The target was a RES domain-containing protein from Micrococcaceae.

Target sequence: MYRLFSNVSGRRANQFNPGMGSRTRFAYFGNPPVPVLYAAATDEAAICETLLHDVPMAGGMITAEACRDKVMARILPTRELRLAKFMGTGLRTLKIEAKDITATTAARYGETVHWAAAAHAAGLDGAVWMSHRCNTDRAYVLFGDRVDMADLVVDSQWARAFALEPDLAWLTDFCVPLHVEVRW

Starting minibinder: MKIIDQSRVEGLSHDPDYVYYRIRVYDHDDEDNAIERVVRMIAKDERDNPFAFGPRLLEIGNEIYDEAQNN

In silico complex, binder last:
């Protein structure tokens, strides 16, 4: 799995978010909030789900400054993880009532958070869904009260740090066929 | 990693008190070799208690996985 995250305050690639920052698709639920970690099946999906999240599919621009505090790491599970798939018609039953209301984009986060809470209540380690931003790769959320940092080993032989010019140049080249300009 | 997937199955019964779900458990990289079961659920629970119904389906998937590990 690949994770792109902000490398601030000594953060580690296998460190779960304890409930800090803005609401996302599957965070936060519970009291106290269940810690979460997002990852993707490929480095491409990790970039698309994070840096390119708000960039239109037709293309756009990101600044090098927005990238410089970001790192991408490879993390490896050390045990079998059990994941709910968030694309089955049965899980859509939880959302049927919400679809009868004129829902906005913000209402969609309310719906997806309920699915994460359902997977957690079932005793699962997290969930998986299909990223639509970078042509079909899987995205993951893991629950930090089920999955320990020790269950996720950081691959010491794989990293991108976008504060470094070679990695930022690599990201710039990666974005070209996606019609995304990285402005230095 | 093991994926738990489920979908509603239509046309298995004319009894309106029941709904049927196909539950699939498969390896992340080998979807074609899924363990699959059709389970009968109470339709009233789906309609009236969705926040308990969803978790129950996922729990059954987790039990199917555990049974497969004991064989």
């Amino acid at each position: 799995m690949y994770r792109l995250f902000s490398n601030v305050s000594g953060r580690r690639a296998n460190q779960f978010n304890p409930g800090m920052g803005s609401r996302t698709r599957f965070a936060y639920f519970g009291n106290p909030p269940v810690p979460v970690l997002y990852a993707a099946a490929t480095d491409e999906a990790a970039i698309c789900e994070t840096l390119l999240h708000d960039v239109p599919m037709a293309g756009g621009m990101i600044t090098a400054e927005a990238c410089r505090d970001k790192v991408m790491a490879r993390i490896l599970p050390t045990r079998e993880l059990r994941l709910a798939k968030f694309m089955g018609t049965g899980l859509r039953t939880l959302k049927i009532e919400a679809k009868d209301i004129t829902a906005t984009t913000a209402a969609r986060y309310g719906e997806t958070v309920h699915w994460a809470a359902a997977a957690h209540a079932a005793g699962l380690d997290g969930a998986v869904w299909m990223s639509h931003r970078c042509n079909t790769d899987r995205a993951y959320v893991l629950f930090g009260d089920r999955v320990d940092m020790a269950d996720l080993v950081v691959d010491s032989q794989w990293a991108r740090a976008f504060a470094l010019e070679p990695d930022l140049a690599w990201l710039t080249d990666f974005c070209v066929p996606l019609h995304v300009e990285v402005r230095w | 990693m093991k994926i738990i997937d489920q979908s509603r199955v239509e046309g298995l019964s004319h009894d309106p008190d029941y709904v049927y779900y196909r539950i699939r458990v498969y390896d992340h990289d080998d979807e074609d070799n899924a363990i699959e079961r059709v389970v009968r659920m109470i339709a009233k629970d789906e309609r009236d208690n969705p926040f308990a119904f969803g978790p129950r389906l996922l729990e059954i998937g987790n039990e199917i996985y555990d049974e497969a590990q004991n064989n």

Nothing was measured in a lab: every structure and effect came from a computer's prediction of the interface.

The first variant combined Y21N and H28L. Binder Y21 grazed target T93, while loop residue H28 lay against target R138 and hydrogen-bonded to Y140. The pair was predicted to bind more weakly than its parent, the starting design, and could not be placed reliably. Losing the hydrogen bond may have contributed, but neither substitution was tested alone.

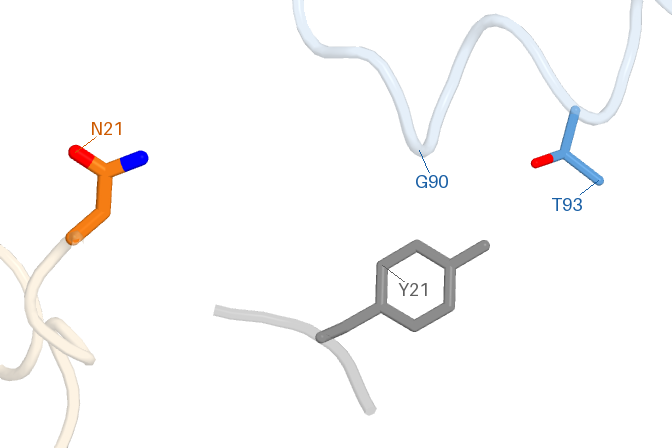
Y21N is overlaid on the parent's pose near target G90 and T93, with the old side chain gray, the new one orange and target residues blue. In every panel, a dashed line is a polar contact in that particular model; the text counts only contacts that most of the models share.

R8M replaced an arginine on the binder's first strand that had no consistent target contact. This was expected to hurt. The binding geometry became uncertain, and the contacts offered no explanation.

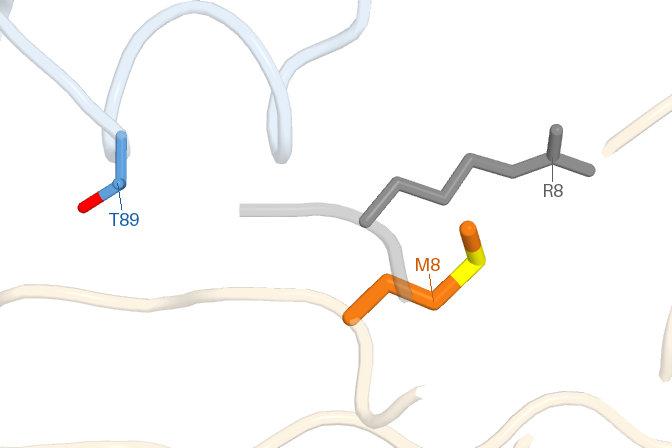
R8M is shown near target T89.

In the binder's second helix, E59Y put an aromatic ring where glutamate had rested against target A122. The variant was a poorer predicted binder. No dependable structure emerged, so a poor fit for the bulky ring was only a possibility.

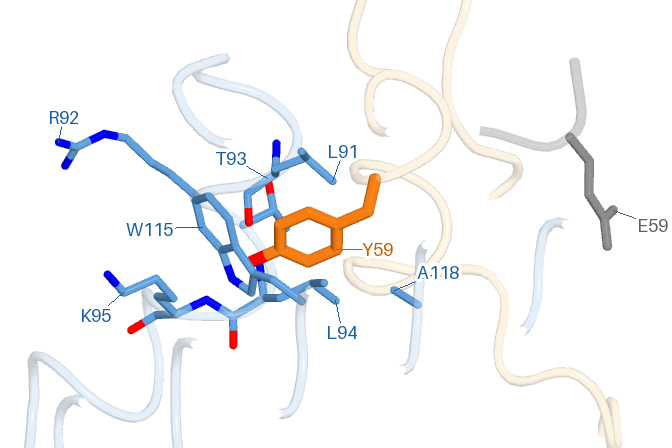
E59Y is overlaid on the parent's pose, with target L94, W115 and A118 among the residues drawn.

I3R and L58V came together. Binder I3 touched target L83, K85 and V128, and binder L58 sat among target A84, A118, A119 and L124. This variant was predicted to bind worse, with no clear docking arrangement. A charge in one largely nonpolar patch or a shorter side chain in the other could have been responsible.

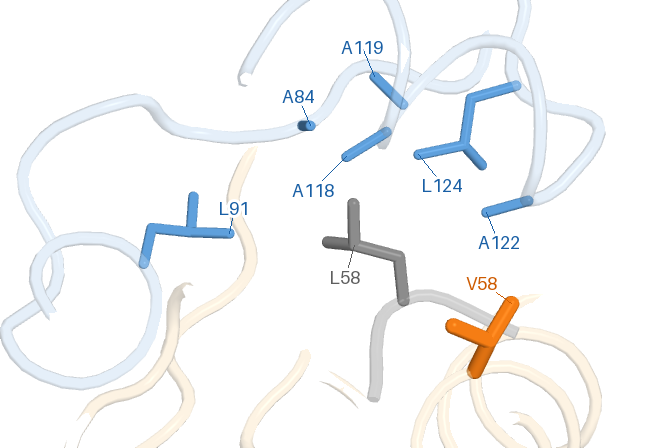
L58V is overlaid on the parent's pose among target A84, A118, A119 and L124.

Next were K2I and H28E. Binder K2 touched target E80 and paired its backbone with L81 and L83, while binder H28 met target R138 and Y140. The variant was predicted to bind far more tightly and became the parent. I2 kept the strand pairing and reached target R82. E28 retained the hydrogen bond to Y140 and formed a salt bridge with R138, and binder F53 picked up target T93. Matching the arginine's charge plausibly helped, although the credit could not be divided between the substitutions.

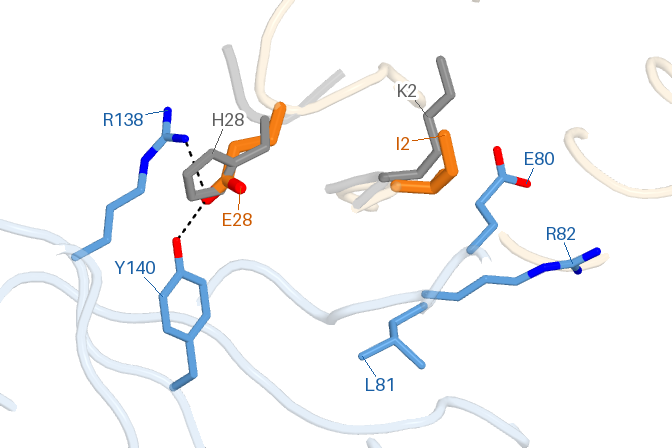
K2I and H28E are shown with target E80, L81, R82, R138 and Y140.

H14K and E59Q altered a binder loop residue with no regular partner and the glutamate beside target A122. Predicted binding was about the same, and the parent stayed. K14 remained unengaged, while Q59 kept A122 and hydrogen-bonded to the backbone of target A121. Binder F53 lost target T93, perhaps offsetting that bond.

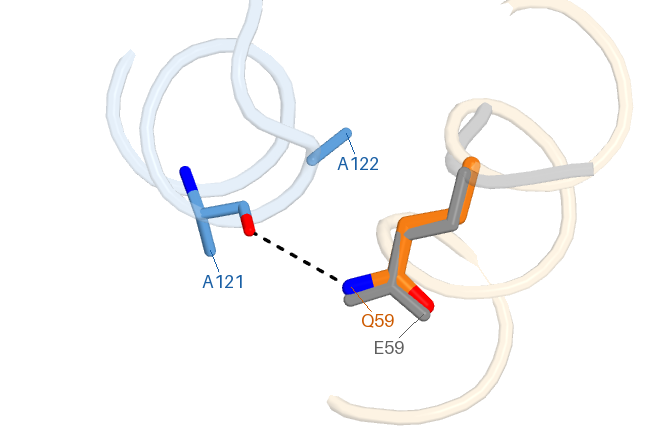
E59Q is shown beside target A121 and A122.

Another variant paired D5W with E59I. Binder D5 formed a salt bridge with target K85, and binder E59 leaned on target A122. Together the substitutions were expected to hurt badly, and the complex could not be modelled with confidence. Trading a charge pair for a large ring was a plausible cause, but E59I could also have mattered.

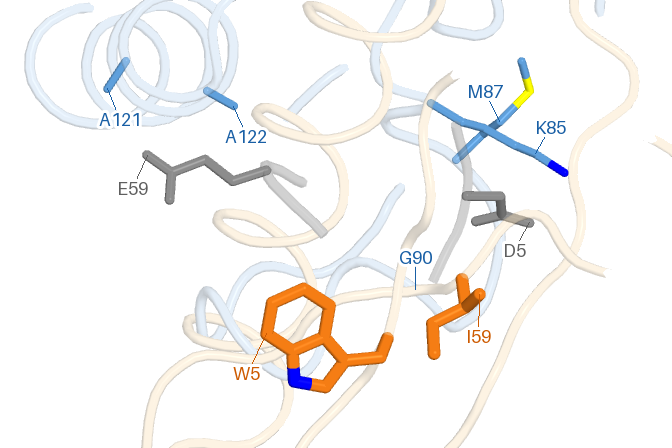
D5W and E59I are overlaid on the parent's pose near target K85, M87, A121 and A122.

S7Y enlarged a binder strand residue that skimmed target T89 and G90. It made little predicted difference and was dropped. The ring settled against T89 while binder F53 lost target T93, possibly an even exchange.

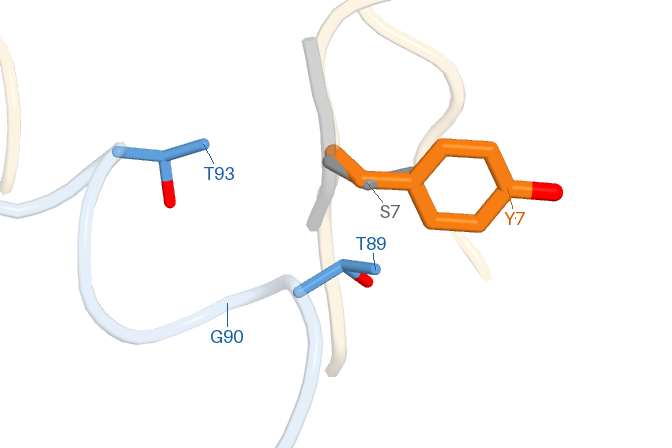
S7Y is shown with target T89, G90 and T93.

G54L added a side chain to the binder's second helix, where glycine scarcely reached target T93 and L94. The result was a better predicted binder and was carried forward. Leucine nestled against target L94, W115 and A118, probably filling vacant hydrophobic space. It may also have steadied the helix, since leucine favors that shape more than glycine does.

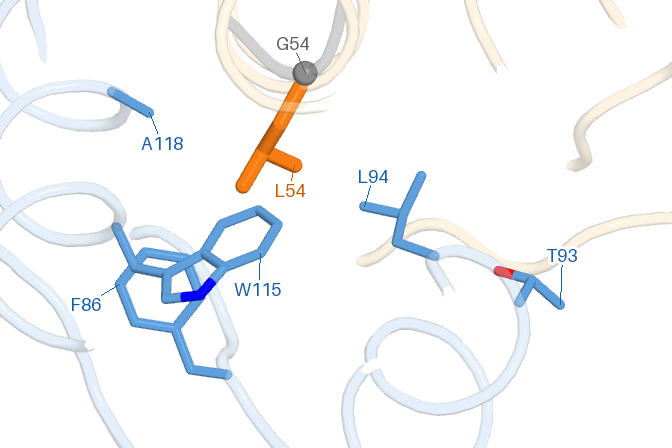
G54L is shown among target F86, T93, L94, W115 and A118.

I2Y and N62W introduced two aromatics. Binder I2 lay against target E80 and R82, while binder N62 hydrogen-bonded to R82 and touched target L124. The variant was predicted to bind much more weakly. Y2 kept the backbone pairing but lost R82, and W62 rested on R82 without the hydrogen bond or the L124 contact. Binder Y65 also lost target E80. The rings may have disrupted the fit around the arginine, though neither was tested separately.

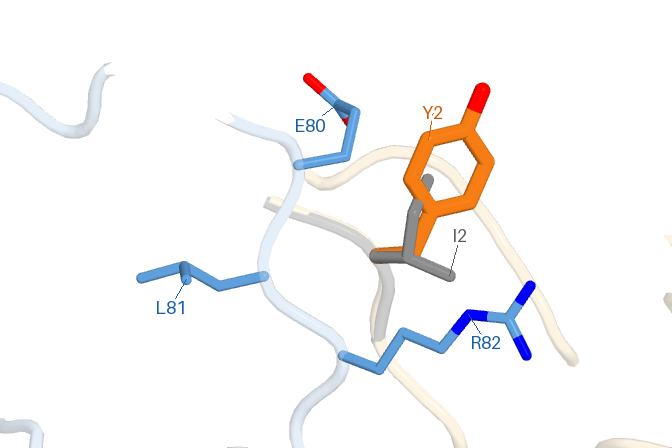
I2Y is shown beside target E80, L81 and R82.

P55V replaced a proline in the binder's second helix that touched target A118 and A121. This was expected to help, and the variant became the parent. Valine kept both contacts and added target A122. Binder L58 gained target L124, and binder F51 shifted from target H114 to A117 and A118. Replacing the rigid proline likely let the helix sit more snugly on this alanine-rich surface.

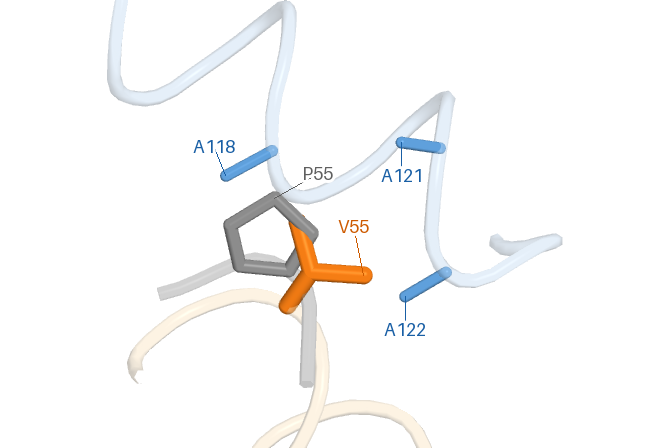
P55V is shown against target A118, A121 and A122.

E31D shortened a binder loop residue just within reach of target R138. Predicted binding hardly moved, so the parent was retained. Aspartate made no lasting contact, suggesting that this second acid near the arginine had contributed little.

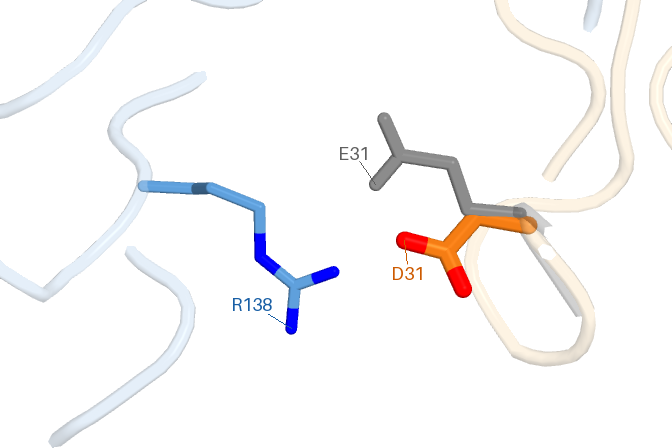
E31D is shown near target R138.

P50D and F51H changed neighbors in the second helix. Binder P50 touched target K95 and I96, and binder F51 spanned target I96, D100, I101, A117 and A118. The variant was predicted to bind about as well and was not kept. D50 only brushed the target, while H51 met target H114, A117 and A118. Holding on to the alanines may have been enough.

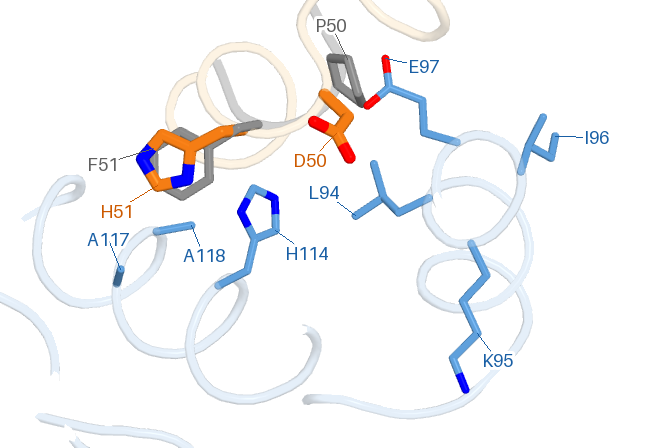
P50D and F51H are shown with target K95, I96, H114, A117 and A118.

F51Y added a hydroxyl to that same binder ring, between target I96 and A117. It was expected neither to help nor to hurt, and phenylalanine stayed. Tyrosine hydrogen-bonded to the backbone of A117 but lost target I96, D100 and I101, and binder Y26 lost its bond to target K85. The gain and losses may have balanced.

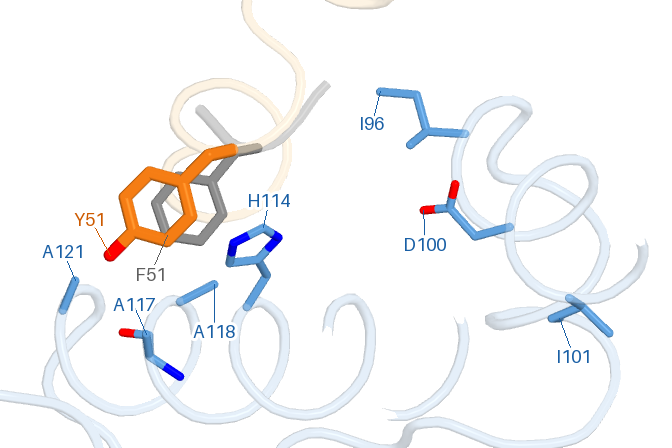
F51Y is shown among target I96, D100, I101, A117 and A118.

F51Y was then combined with D66L, which replaced a binder aspartate salt-bridged to target R82. Predicted binding was again similar, leaving the parent in place. This time Y51 kept the phenylalanine's contacts alongside its bond to A117. L66 hardly reached R82, and binder Y26 and Y65 lost their hydrogen bonds to the target. The salt bridge seemed dispensable, at least in this combination.

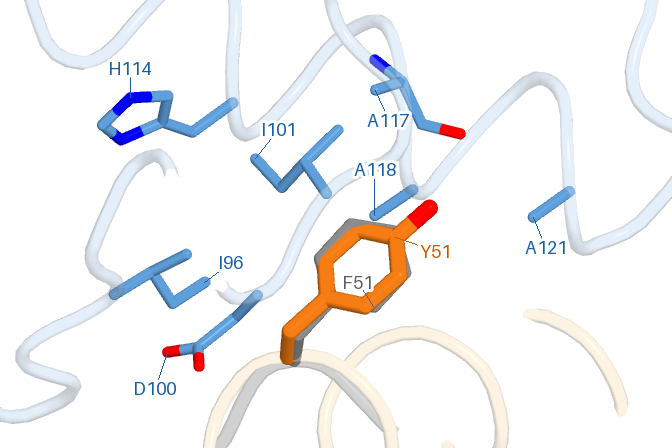
F51Y, from the variant with D66L, is shown near target I96, I101, A117 and A118.

Y65W enlarged a binder helix residue that lay on target E80 and R82 and hydrogen-bonded to E80. It gave a comparable predicted binder and was set aside. Tryptophan reproduced those interactions, probably because it too offers a flat ring and a hydrogen-bond donor, though binder L58 lost target L124.

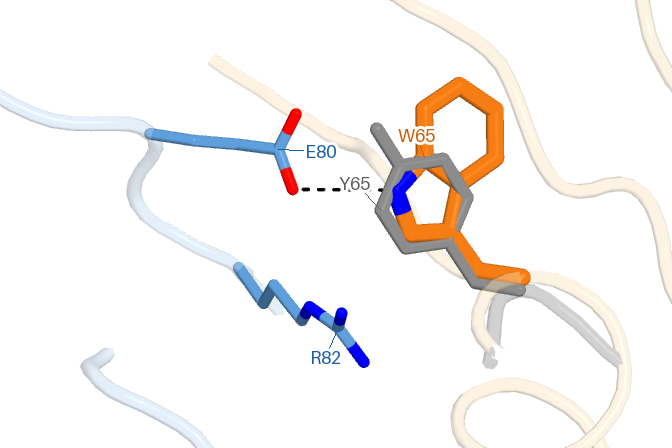
Y65W is shown beside target E80 and R82.

I4D came with E28F. Binder I4 paired its backbone with target L83 and K85 and touched L124, while binder E28 bonded to target R138 and Y140. The variant was predicted to bind far worse. The strand pairing survived, but binder positions 4, 58 and 62 all lost L124. F28 touched R138 with neither the salt bridge nor the bond to Y140. A charge beside the leucine, the loss of the loop's polar bonds, or both could have explained the drop.

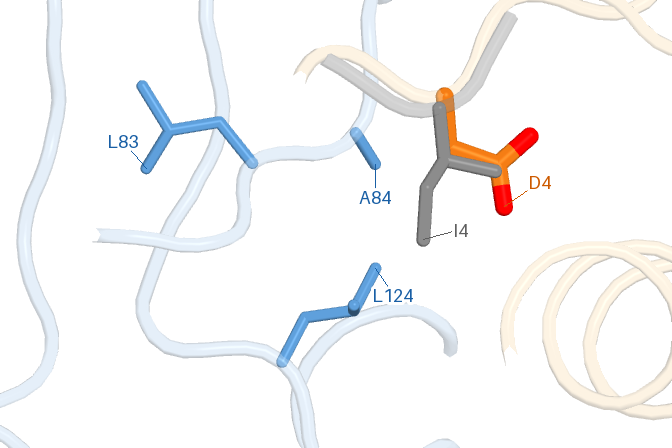
I4D is shown with target L83, A84 and L124.

I2V trimmed the binder isoleucine lying against target E80 and R82. Predicted binding was essentially unchanged, and isoleucine was retained. Valine kept the strand pairing and E80 but no longer reached R82, and binder Y65 lost E80. Neither lost contact therefore appeared essential.

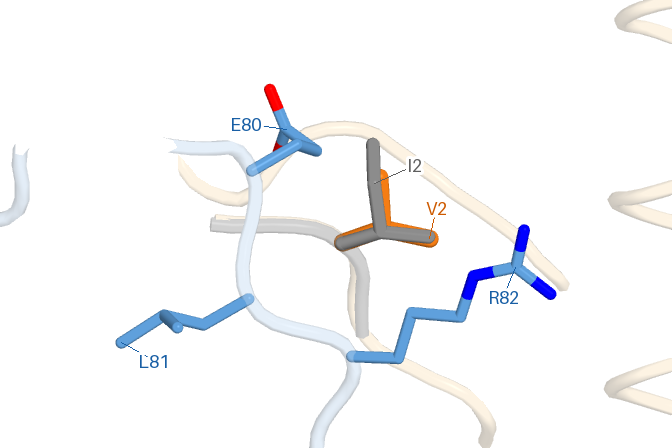
I2V is shown beside target E80, L81 and R82.

The best design overall carried K2I, H28E, G54L and P55V. Its interface was confidently modelled, and it was predicted to bind far more tightly than the start.

Final sequence: MIIIDQSRVEGLSHDPDYVYYRIRVYDEDDEDNAIERVVRMIAKDERDNPFAFLVRLLEIGNEIYDEAQNN

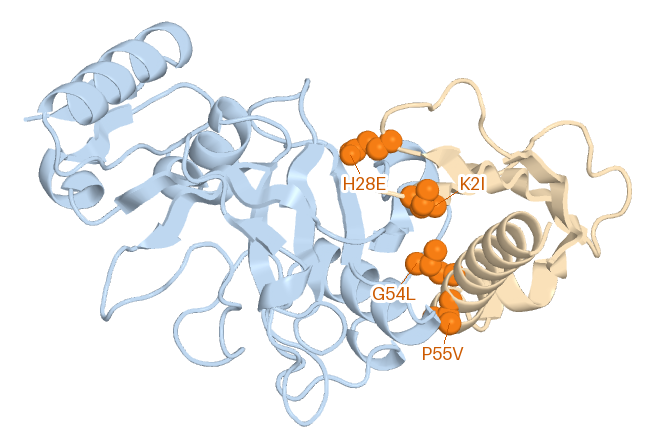
The final complex is shown with the target pale blue, the binder pale orange and the substituted side chains as orange spheres.

Against this target, the predictions favored a binder strand paired with target L81, L83 and K85, carrying isoleucine or valine at position 2 and hydrophobic side chains at 3 and 4. They favored glutamate at binder position 28, facing target R138 and Y140, although it was introduced only as part of a pair. The clearest single gains came from binder L54 and V55, which joined L58 in covering the nonpolar surface around target F86, L94, A118 and A122. Binder D5 beside target K85 and binder N62 bonded to target R82 supplied polar contacts, while binder positions 51 and 65 accepted other aromatic rings.

The predictions disfavored binder R8M and E59Y. With less certainty, because the substitutions came in pairs, they also argued against charges at binder positions 3 and 4, nonpolar residues at 28, a shorter side chain at 58, and large rings at 2, 5 and 62.